# Side-chain swaps in a nanobody against a Bacteroidales ribosomal subunit interface protein

The starting design was a 123-residue nanobody (VHH) that sat against a helix and a neighbouring strand of the ribosomal subunit interface protein from Bacteroidales.

Target sequence: MEIRLKALKFDASEKLAAFVEKKVARLAKFFDGVAQEAEVSLEDCKEGKKAKIQIGIPGDTLIIERVADTFENAVTACVDAMKEKMTRAKERKYDK

Starting nanobody: QVQLVETGGGLVQPGGSLRLSCTASGFDDDDYLDNWVRQAPGKGLEWLSRILQLVGFTKYADSVKGRFTISRDNAKNTLYLQMNSLQPDDTAVYFCARQHVDYIDLSFPFVSWGQGTQVTVSS

Folding the sequences together gives this model.
């Protein structure tokens, strides 16, 4: 899975980029190889640090956006929400 | 148990170019960065560049910035180093090496190495 990291109007540090790779790569393993690409957008807003994670899967695009006090926390919140979204989709499929 | 194999070394004239390749085989169950490191005759190891495997974020040593370009083809599990404007002091054995992403701030924390490929820049 390829990861596109976009830092809107700022330069992401190598440590921040490595954090994003680690978190999103582990999320990709959770998708059982169906995720083909991920885009992570980071923006420093008035409200705080915003992260958006967009994952393309066959027939769908999953999008989560979160704001936190750090980009690391915002990315983590996105990853946790994405895992929950996929977990509920799997449970619905197998409950039938 | 990843195996790293470098190719593409050789003899080149000053001002010339070479492209090194590093092909990985076997499996790797940890998060790694890919690096290029060199060792000139009678000298210690010099880190040159690294790339994140998925995000593709790159970093370069000042000594090679603007002349060398690191890249990766994930489908072929192959790391590249494009070397331009080569000079005699670039003569060295060039290694690809992997480090854990958690050790990005440490000097030379490499856990897997290739055998090296010789680059010689001479008239």
């Amino acid at each position: 899975m390829e990861i596109r990291l976009k830092a809107l109007k700022f330069d992401a540090s190598e440590k921040l980029a490595a954090f994003v790779e680690k978190k999103v790569a582990r999320l990709a393993k959770f998708f059982d190889g169906v995720a083909q690409e991920a885009e992570v957008s980071l923006e420093d807003c008035k409200e705080g640090k915003k992260a958006k994670i967009q994952i393309g899967i066959p027939g769908d695009t999953l999008i989560i956006e979160r704001v936190a006090d750090t980009f690391e926390n915002a990315v983590t919140a996105c990853v946790d929400a994405m895992k929950e979204k996929m977990t509920r989709a799997k449970e619905r499929k197998y409950d039938k | 148990q990843v195996q790293l194999v470098e190719t593409g070394g050789g003899l080149v004239q000053p001002g010339g170019s070479l492209r090194l390749s590093c092909t990985a085989s076997g499996f790797d169950d940890d998060d790694y960065l890919d690096n290029w490191v060199r060792q000139a005759p009678g000298k210690g190891l010099e880190w040159l560049s690294r790339i994140l495997q998925l995000v593709g974020f790159t970093k370069y040593a000042d000594s090679v910035k603007g002349r060398f370009t690191i890249s990766r083809d994930n489908a072929k599990n192959t790391l590249y180093l494009q070397m331009n404007s080569l000079q005699p002091d670039d003569t060295a054995v060039y290694f690809c090496a992997r480090q854990h992403v958690d050790y990005i701030d440490l000097s030379f924390p490499f856990v897997s190495w290739g055998q090296g490929t010789q680059v010689t820049v001479s008239s």

Numbering runs sequentially along each chain and follows no antibody scheme. In CDR2, L52, L54 and V55 together covered target I3, L5, A17, A18, E21 and A25, and the loop's backbone hydrogen-bonded to target I3 and E21. Around them, salt bridges joined binder R50 and K59 to target E14, and binder D31, D102 and D105 to target R26, K22 and K15, respectively.

All structures and binding effects here came from computation, not experiment. Each step was compared with the baseline, the best design up to that point.

## Step 1: V to A at position 55, I to Y at position 104

V55 in CDR2 rested against target I3, L5 and E21, and I104 in CDR3 against target E14. Predicted affinity decreased sharply, and the variant could not be placed reliably. Alanine may have left the hydrophobic patch underfilled, or tyrosine may have been too bulky.

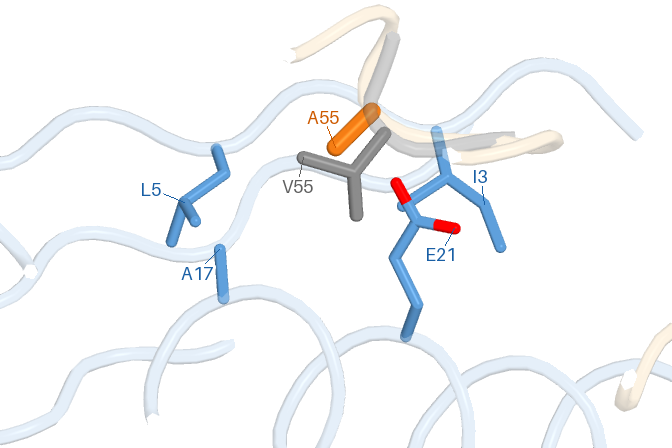
V to A at position 55 near target I3, L5, A17 and E21, with the old side chain gray, the new one orange and target residues blue. Throughout, dashed lines are the polar contacts of just the one model drawn; the text follows the consensus of the predictions, so the two can differ.

## Step 2: R to Y at position 50, L to R at position 52, V to P at position 101

In CDR2, R50 paired with target E14 and L52 covered target A17, A18 and E21, while V101 in CDR3 grazed target K22. The predicted effect was strongly negative. No dependable pose emerged, possibly because the swaps removed a salt bridge and put a long, charged side chain over two alanines.

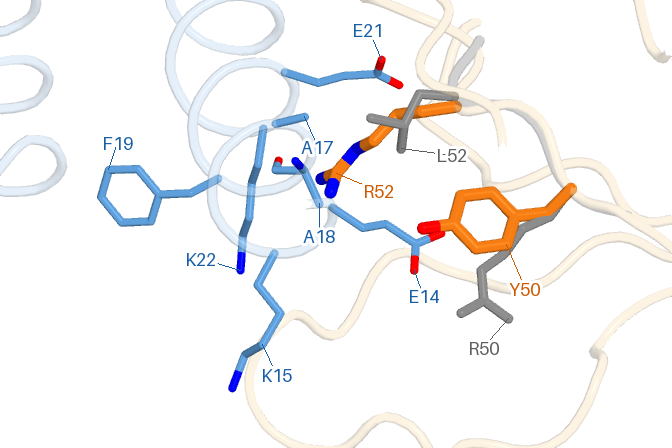
L to R at position 52 and R to Y at position 50, overlaid on the baseline pose near target E14, A17, A18 and E21.

## Step 3: D to G at position 31, F to L at position 57

D31 in CDR1 formed a salt bridge with target R26, and F57 in CDR2 lay on target S13, E14 and A17. Predicted affinity was essentially unchanged, and the baseline stayed. G31 only brushed the helix and L57 retained just target E14, but binder D102 and I104 gained packing that may have compensated.

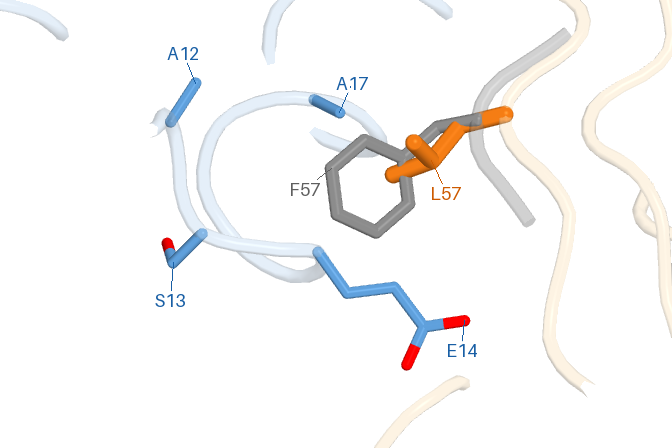
F to L at position 57 beside target S13, E14 and A17.

## Step 4: D to P at position 30, V to I at position 55, F to L at position 57

D30 in CDR1 had no stable contact, V55 touched target I3, L5 and E21, and F57 touched target S13, E14 and A17. The combination was predicted to strengthen binding and became the baseline. P30 met target A25, L57 kept target E14, and I55 added target A17 and V20 to valine's contacts. Isoleucine's extra carbon plausibly filled the space between strand and helix better, although it was not tested alone.

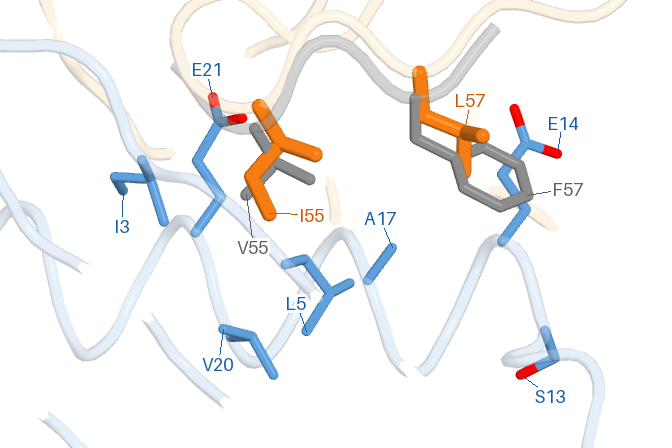
V to I at position 55 and F to L at position 57 with target I3, L5, E14, A17 and V20.

## Step 5: F to S at position 27, L to V at position 52, D to G at position 102

F27 in CDR1 made no lasting contact, L52 covered target A17 and A18, and D102 in CDR3 paired with target K22. A large decrease in predicted affinity followed, with no trustworthy pose. Valine may have fallen short of the alanines, or the other swaps may have loosened their loops.

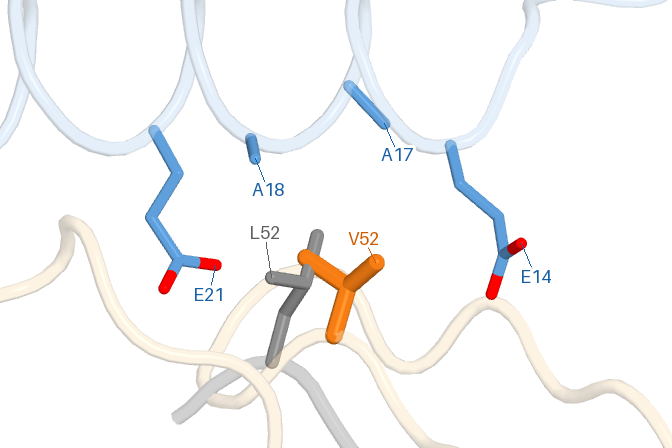
L to V at position 52 near target A17, A18 and E21.

## Step 6: D to T at position 28, Q to L at position 53, F to L at position 108

D28 in CDR1 grazed target K29, the backbone of Q53 in CDR2 bonded to target E21, and F108 in CDR3 had no regular partner. The predicted effect was negative. L53 preserved the backbone bond, L108 remained unengaged and T28 lost only a marginal contact, so the contacts did not explain the decline.

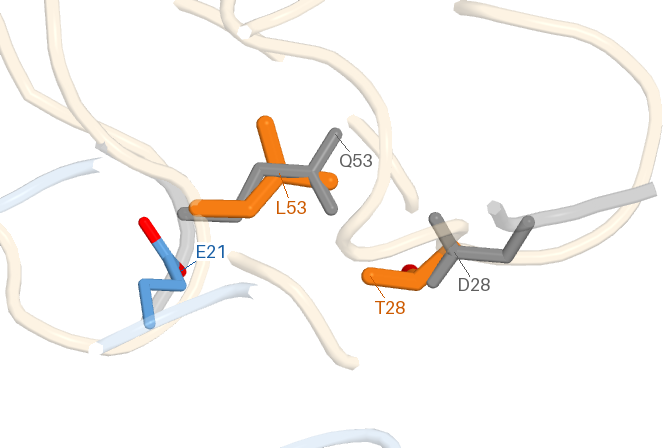
Q to L at position 53 and D to T at position 28, with target E21.

## Step 7: D to S at position 31, L to I at position 57, K to R at position 59, D to Y at position 102

D31 and D102 paired with target R26 and K22, while L57 and K59 in CDR2 contacted target E14. These swaps were predicted to weaken binding greatly, and the binder's placement became uncertain. Removing two acids at once from beside a basic stretch of helix may have contributed.

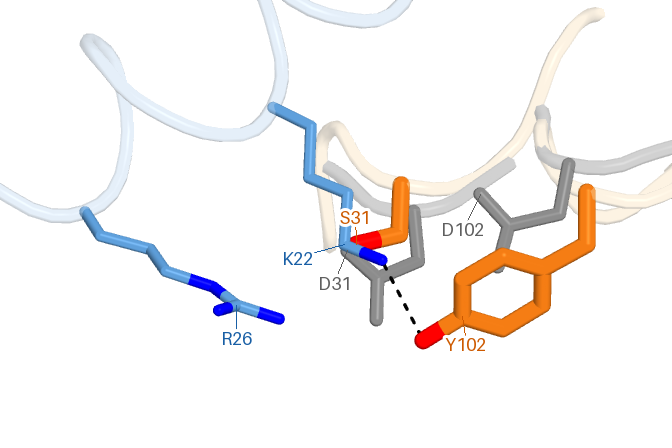
D to S at position 31 and D to Y at position 102 near target K22 and R26.

## Step 8: D to G at position 31, L to F at position 33

In CDR1, D31 contacted target K22 and R26, whereas L33 had no consistent contact. Predicted affinity increased, and both swaps were kept. G31 gave up its contacts, F33 settled on target E14 and A18, and binder D29 gained a salt bridge to target K29. The larger ring probably reached surface that leucine had left uncovered.

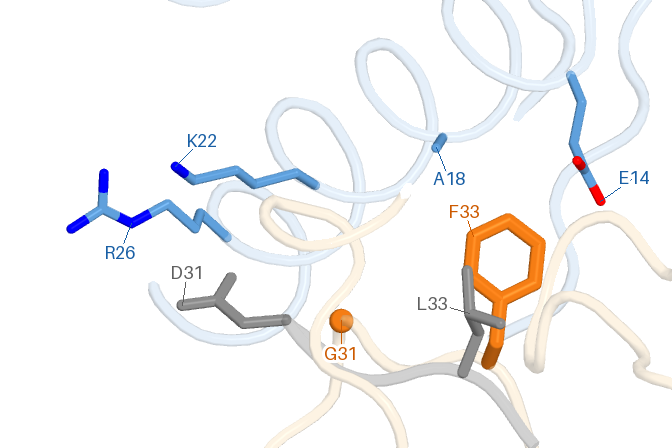
D to G at position 31 and L to F at position 33 with target E14, A18, K22 and R26.

## Step 9: F to N at position 33, R to Y at position 50, L to R at position 54, K to R at position 59

F33 covered target E14 and A18, and L54 covered target I3, E21 and A25. R50 paired with target E14, which K59 now only skimmed. The predicted effect was large and negative. Although R54 and R59 formed salt bridges with target D32 and E14, respectively, N33 disengaged and Y50 offered only a hydrogen bond. The new charge pairs apparently could not offset those losses.

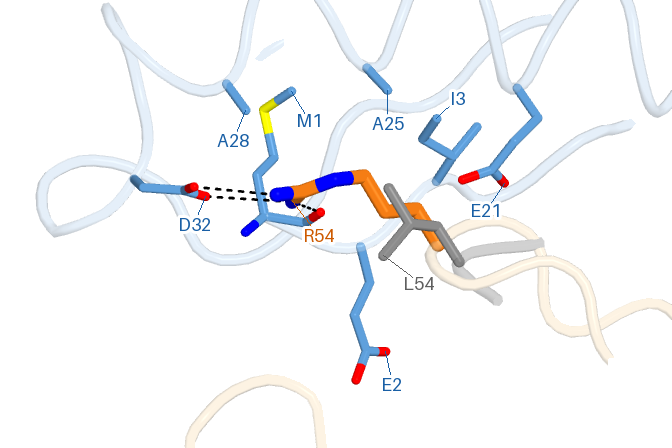
L to R at position 54 among target M1, I3, E21, A25 and D32.

## Step 10: F to A at position 33, R to N at position 50, K to Y at position 59

All three original residues bordered target E14, with F33 also reaching target A18. Predicted affinity decreased steeply. Y59 hydrogen-bonded to the backbone of target A12 and S13, but A33 lost contact and N50 replaced the salt bridge with a hydrogen bond. As in step 9, this suggested that F33, R50 or both mattered.

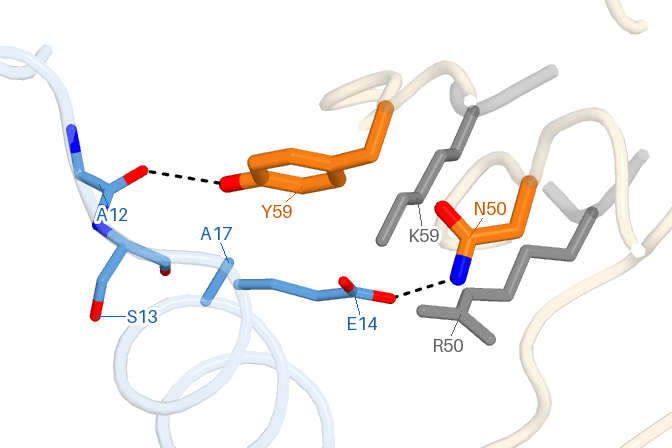
K to Y at position 59 and R to N at position 50 beside target A12, S13, E14 and A17.

## Step 11: Y to H at position 32, I to M at position 55, V to Q at position 101, I to R at position 104

Y32 in CDR1 grazed target E21, and I55 filled the hydrophobic patch. V101 lay on target A18 and K22, and I104 on target E14 and K15. The set was predicted to weaken binding markedly. H32 and M55 reproduced the old contacts, but Q101 and R104 lost packing, and binder D105 lost its salt bridge. Arginine may have been poorly suited beside positively charged target K15, despite a backbone hydrogen bond to it.

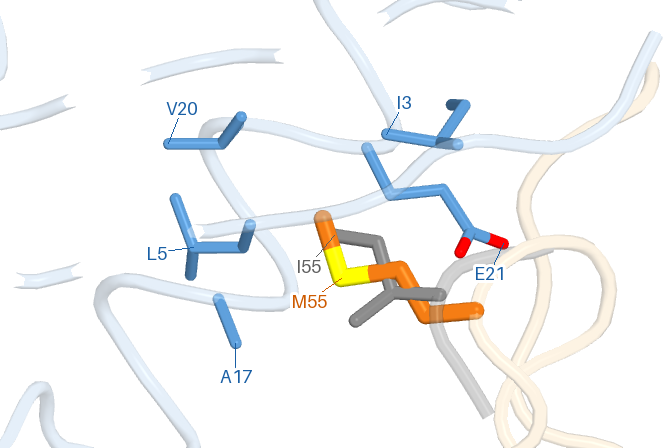
I to M at position 55 against target I3, L5, A17, V20 and E21.

## Step 12: D to F at position 29, V to I at position 101, Y to L at position 103, D to T at position 105

D29 in CDR1 and D105 in CDR3 paired with target K29 and K15. V101 touched target A18 and K22, and Y103 had no stable partner. The predicted effect was positive, and all four swaps entered the baseline.

F29 lay against target A25 and K29, I101 kept valine's contacts, and L103 reached target F19, K22 and K23. T105 disengaged, while binder F108 gained target K15 and A18. Nonpolar packing, probably including the lysines' hydrocarbon stems, seemed to outweigh the salt bridges lost at binder positions 29, 102 and 105.

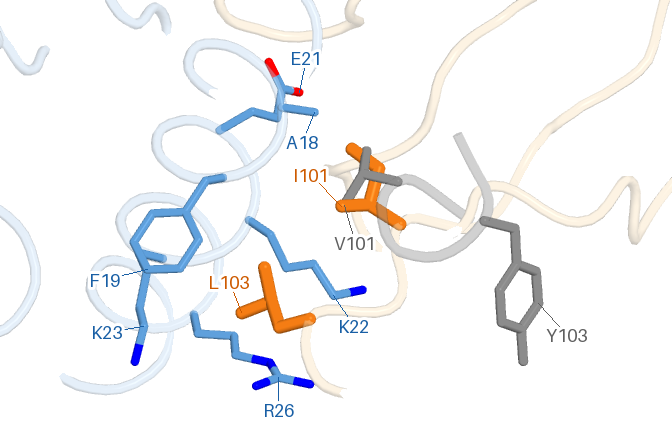
V to I at position 101 and Y to L at position 103 with target A18, F19, K22 and K23.

## Step 13: G to Y at position 31, L to K at position 57, L to Q at position 106, F to A at position 108

G31 skimmed target E21, K22 and A25, and L57 touched target E14. In CDR3, L106 was unengaged and F108 covered target K15 and A18. Predicted affinity decreased greatly, and no reliable complex was obtained. Crowding by tyrosine and loss of the F108 ring were both plausible causes.

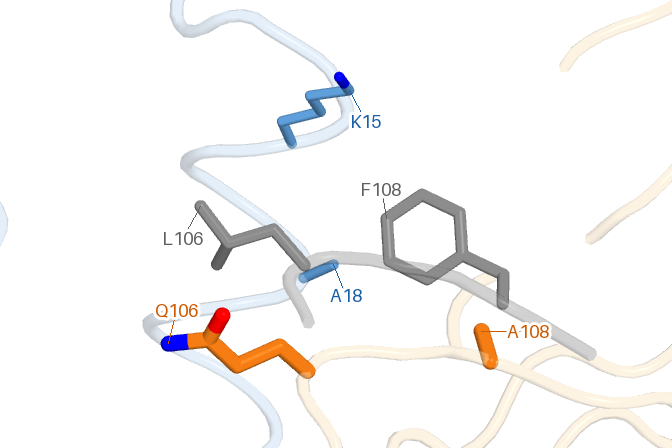
L to Q at position 106 and F to A at position 108, overlaid on the baseline pose near target K15 and A18.

## Step 14: Y to D at position 32, I to N at position 101, L to G at position 106

Y32 lightly touched target E21, I101 rested on target A18 and K22, and L106 lacked a steady partner. Predicted affinity increased, making this variant the baseline. Binder D32 formed a salt bridge with target K22, and G106 grazed target K15. N101 kept the packing and added a hydrogen bond to the backbone of target A18. The polar groups probably suited these sites because each found a partner.

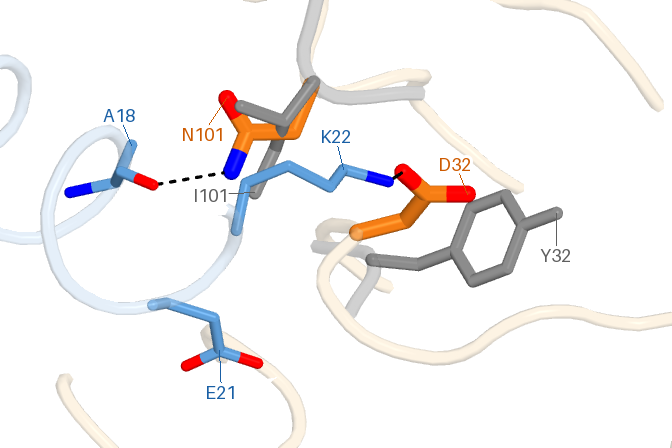
I to N at position 101 and Y to D at position 32 with target A18, E21 and K22.

## Step 15: G to D at position 31, D to Y at position 32, Q to P at position 53, T to D at position 105

G31 skimmed the helix, binder D32 paired with target K22, the Q53 backbone bonded to target E21, and T105 was unengaged. The swaps were predicted to weaken binding substantially. In a shifted pose, D31 reached target K29, but Y32 and D105 had no partners. Proline lacks a backbone NH, which likely explained the lost bond to target E21.

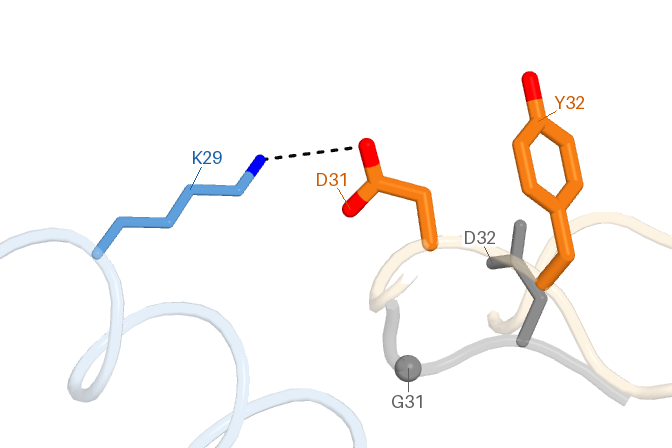
G to D at position 31 and D to Y at position 32 with target K29, the old binder overlaid on the new pose.

## Step 16: P to Q at position 30, F to K at position 33, I to S at position 55

P30 brushed target K22 and A25, F33 covered target E14 and A18, and I55 contacted target I3, L5, A17, V20 and E21. The predicted effect was severely negative, leaving the pose unresolved. Making two hydrophobic anchors polar was a likely cause.

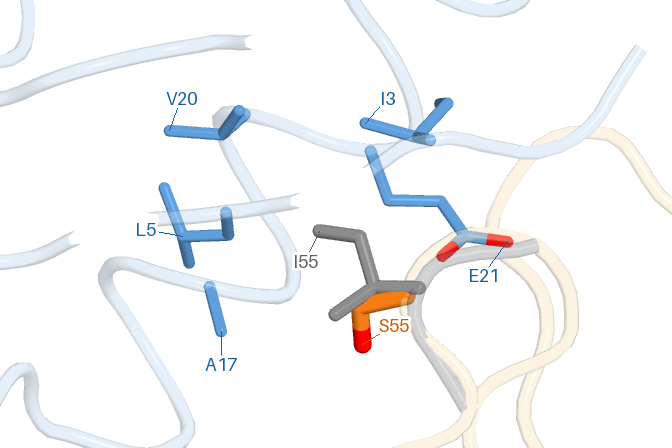
I to S at position 55, overlaid on the baseline pose near target I3, L5, A17, V20 and E21.

## Step 17: Q to K at position 53, I to R at position 55, K to Y at position 59

Q53 bonded through its backbone to target E21, I55 sat between strand and helix, and K59 grazed target E14. There was a large decrease in predicted affinity and no convincing placement. Arginine was probably too long and too charged for the patch that isoleucine had filled, though the other swaps may have contributed.

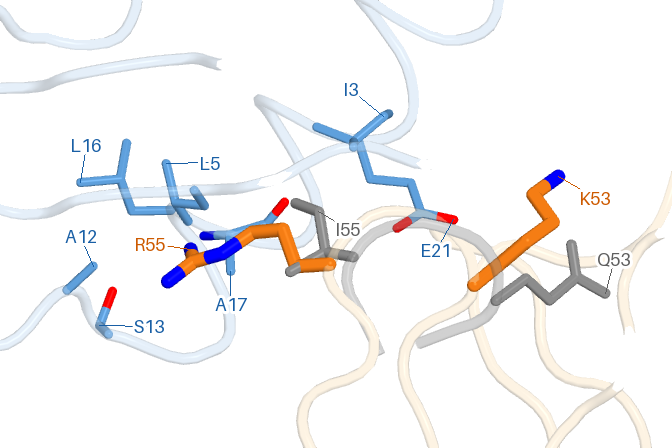
I to R at position 55 and Q to K at position 53, overlaid on the baseline pose near target I3, L5, A17 and E21.

## Step 18: F to Q at position 29, G to Q at position 31, G to D at position 106

F29 now lay on target A25 and R26, while both glycines lightly touched the helix. Predicted affinity decreased. Q31 met target A25 and D106 paired with target K15, but Q29 disengaged and binder L54 lost its backbone bond to target I3. The gains apparently did not make up for these losses.

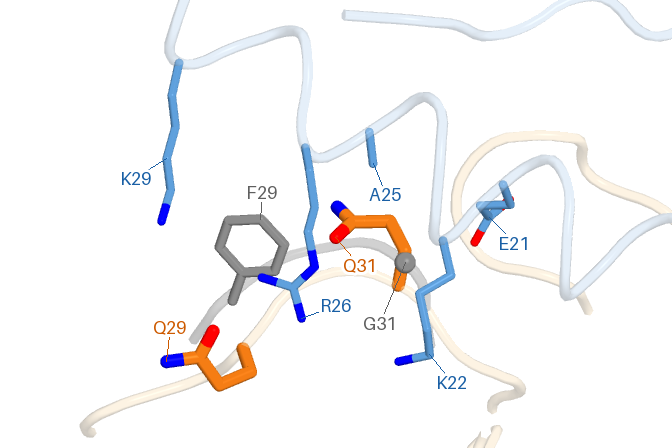
G to Q at position 31 and F to Q at position 29 near target K22, A25, R26 and K29.

## The resulting design and the target's preferences

The best design came from step 14 and also carried forward steps 4, 8 and 12, with N replacing I at position 101. Its modelled interface was confident, and its predicted affinity was far above that of the starting design.

Final nanobody: QVQLVETGGGLVQPGGSLRLSCTASGFDFPGDFDNWVRQAPGKGLEWLSRILQLIGLTKYADSVKGRFTISRDNAKNTLYLQMNSLQPDDTAVYFCARQHNDLITGSFPFVSWGQGTQVTVSS

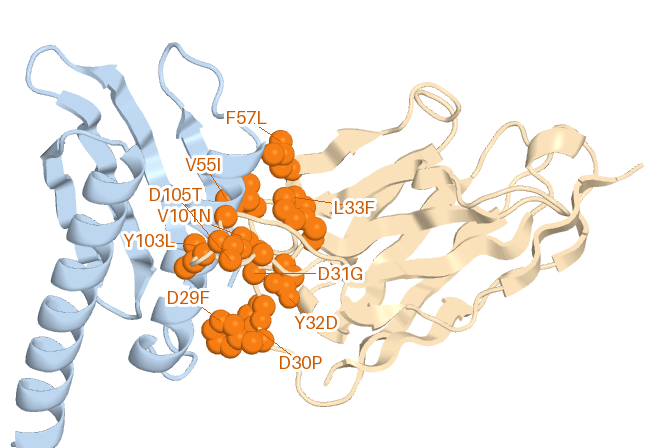
The final complex, with the target pale blue, the binder pale orange and side chains that differ from the start as orange spheres.

The predictions favored a hydrophobic CDR2 core, with L52 over target A17 and A18, L54 against target I3 and A25, and I55 between strand and helix. The backbone of binder positions 53 to 55 bonded to target E21, and that of L54 also to target I3. Aromatic F29, F33 and F108 and aliphatic L103 extended the packing along the helix. The favored polar residues had specific partners: R50 with target E14, binder D32 with target K22, and N101 with the backbone of target A18.

The predictions disfavored combinations with small, polar or charged residues at position 55, arginine at 52, 54 or 104, proline at 53, or loss of F33 or R50. Extra salt bridges did not rescue variants that disturbed the core. Because every step combined swaps, these preferences for individual positions remained inferences.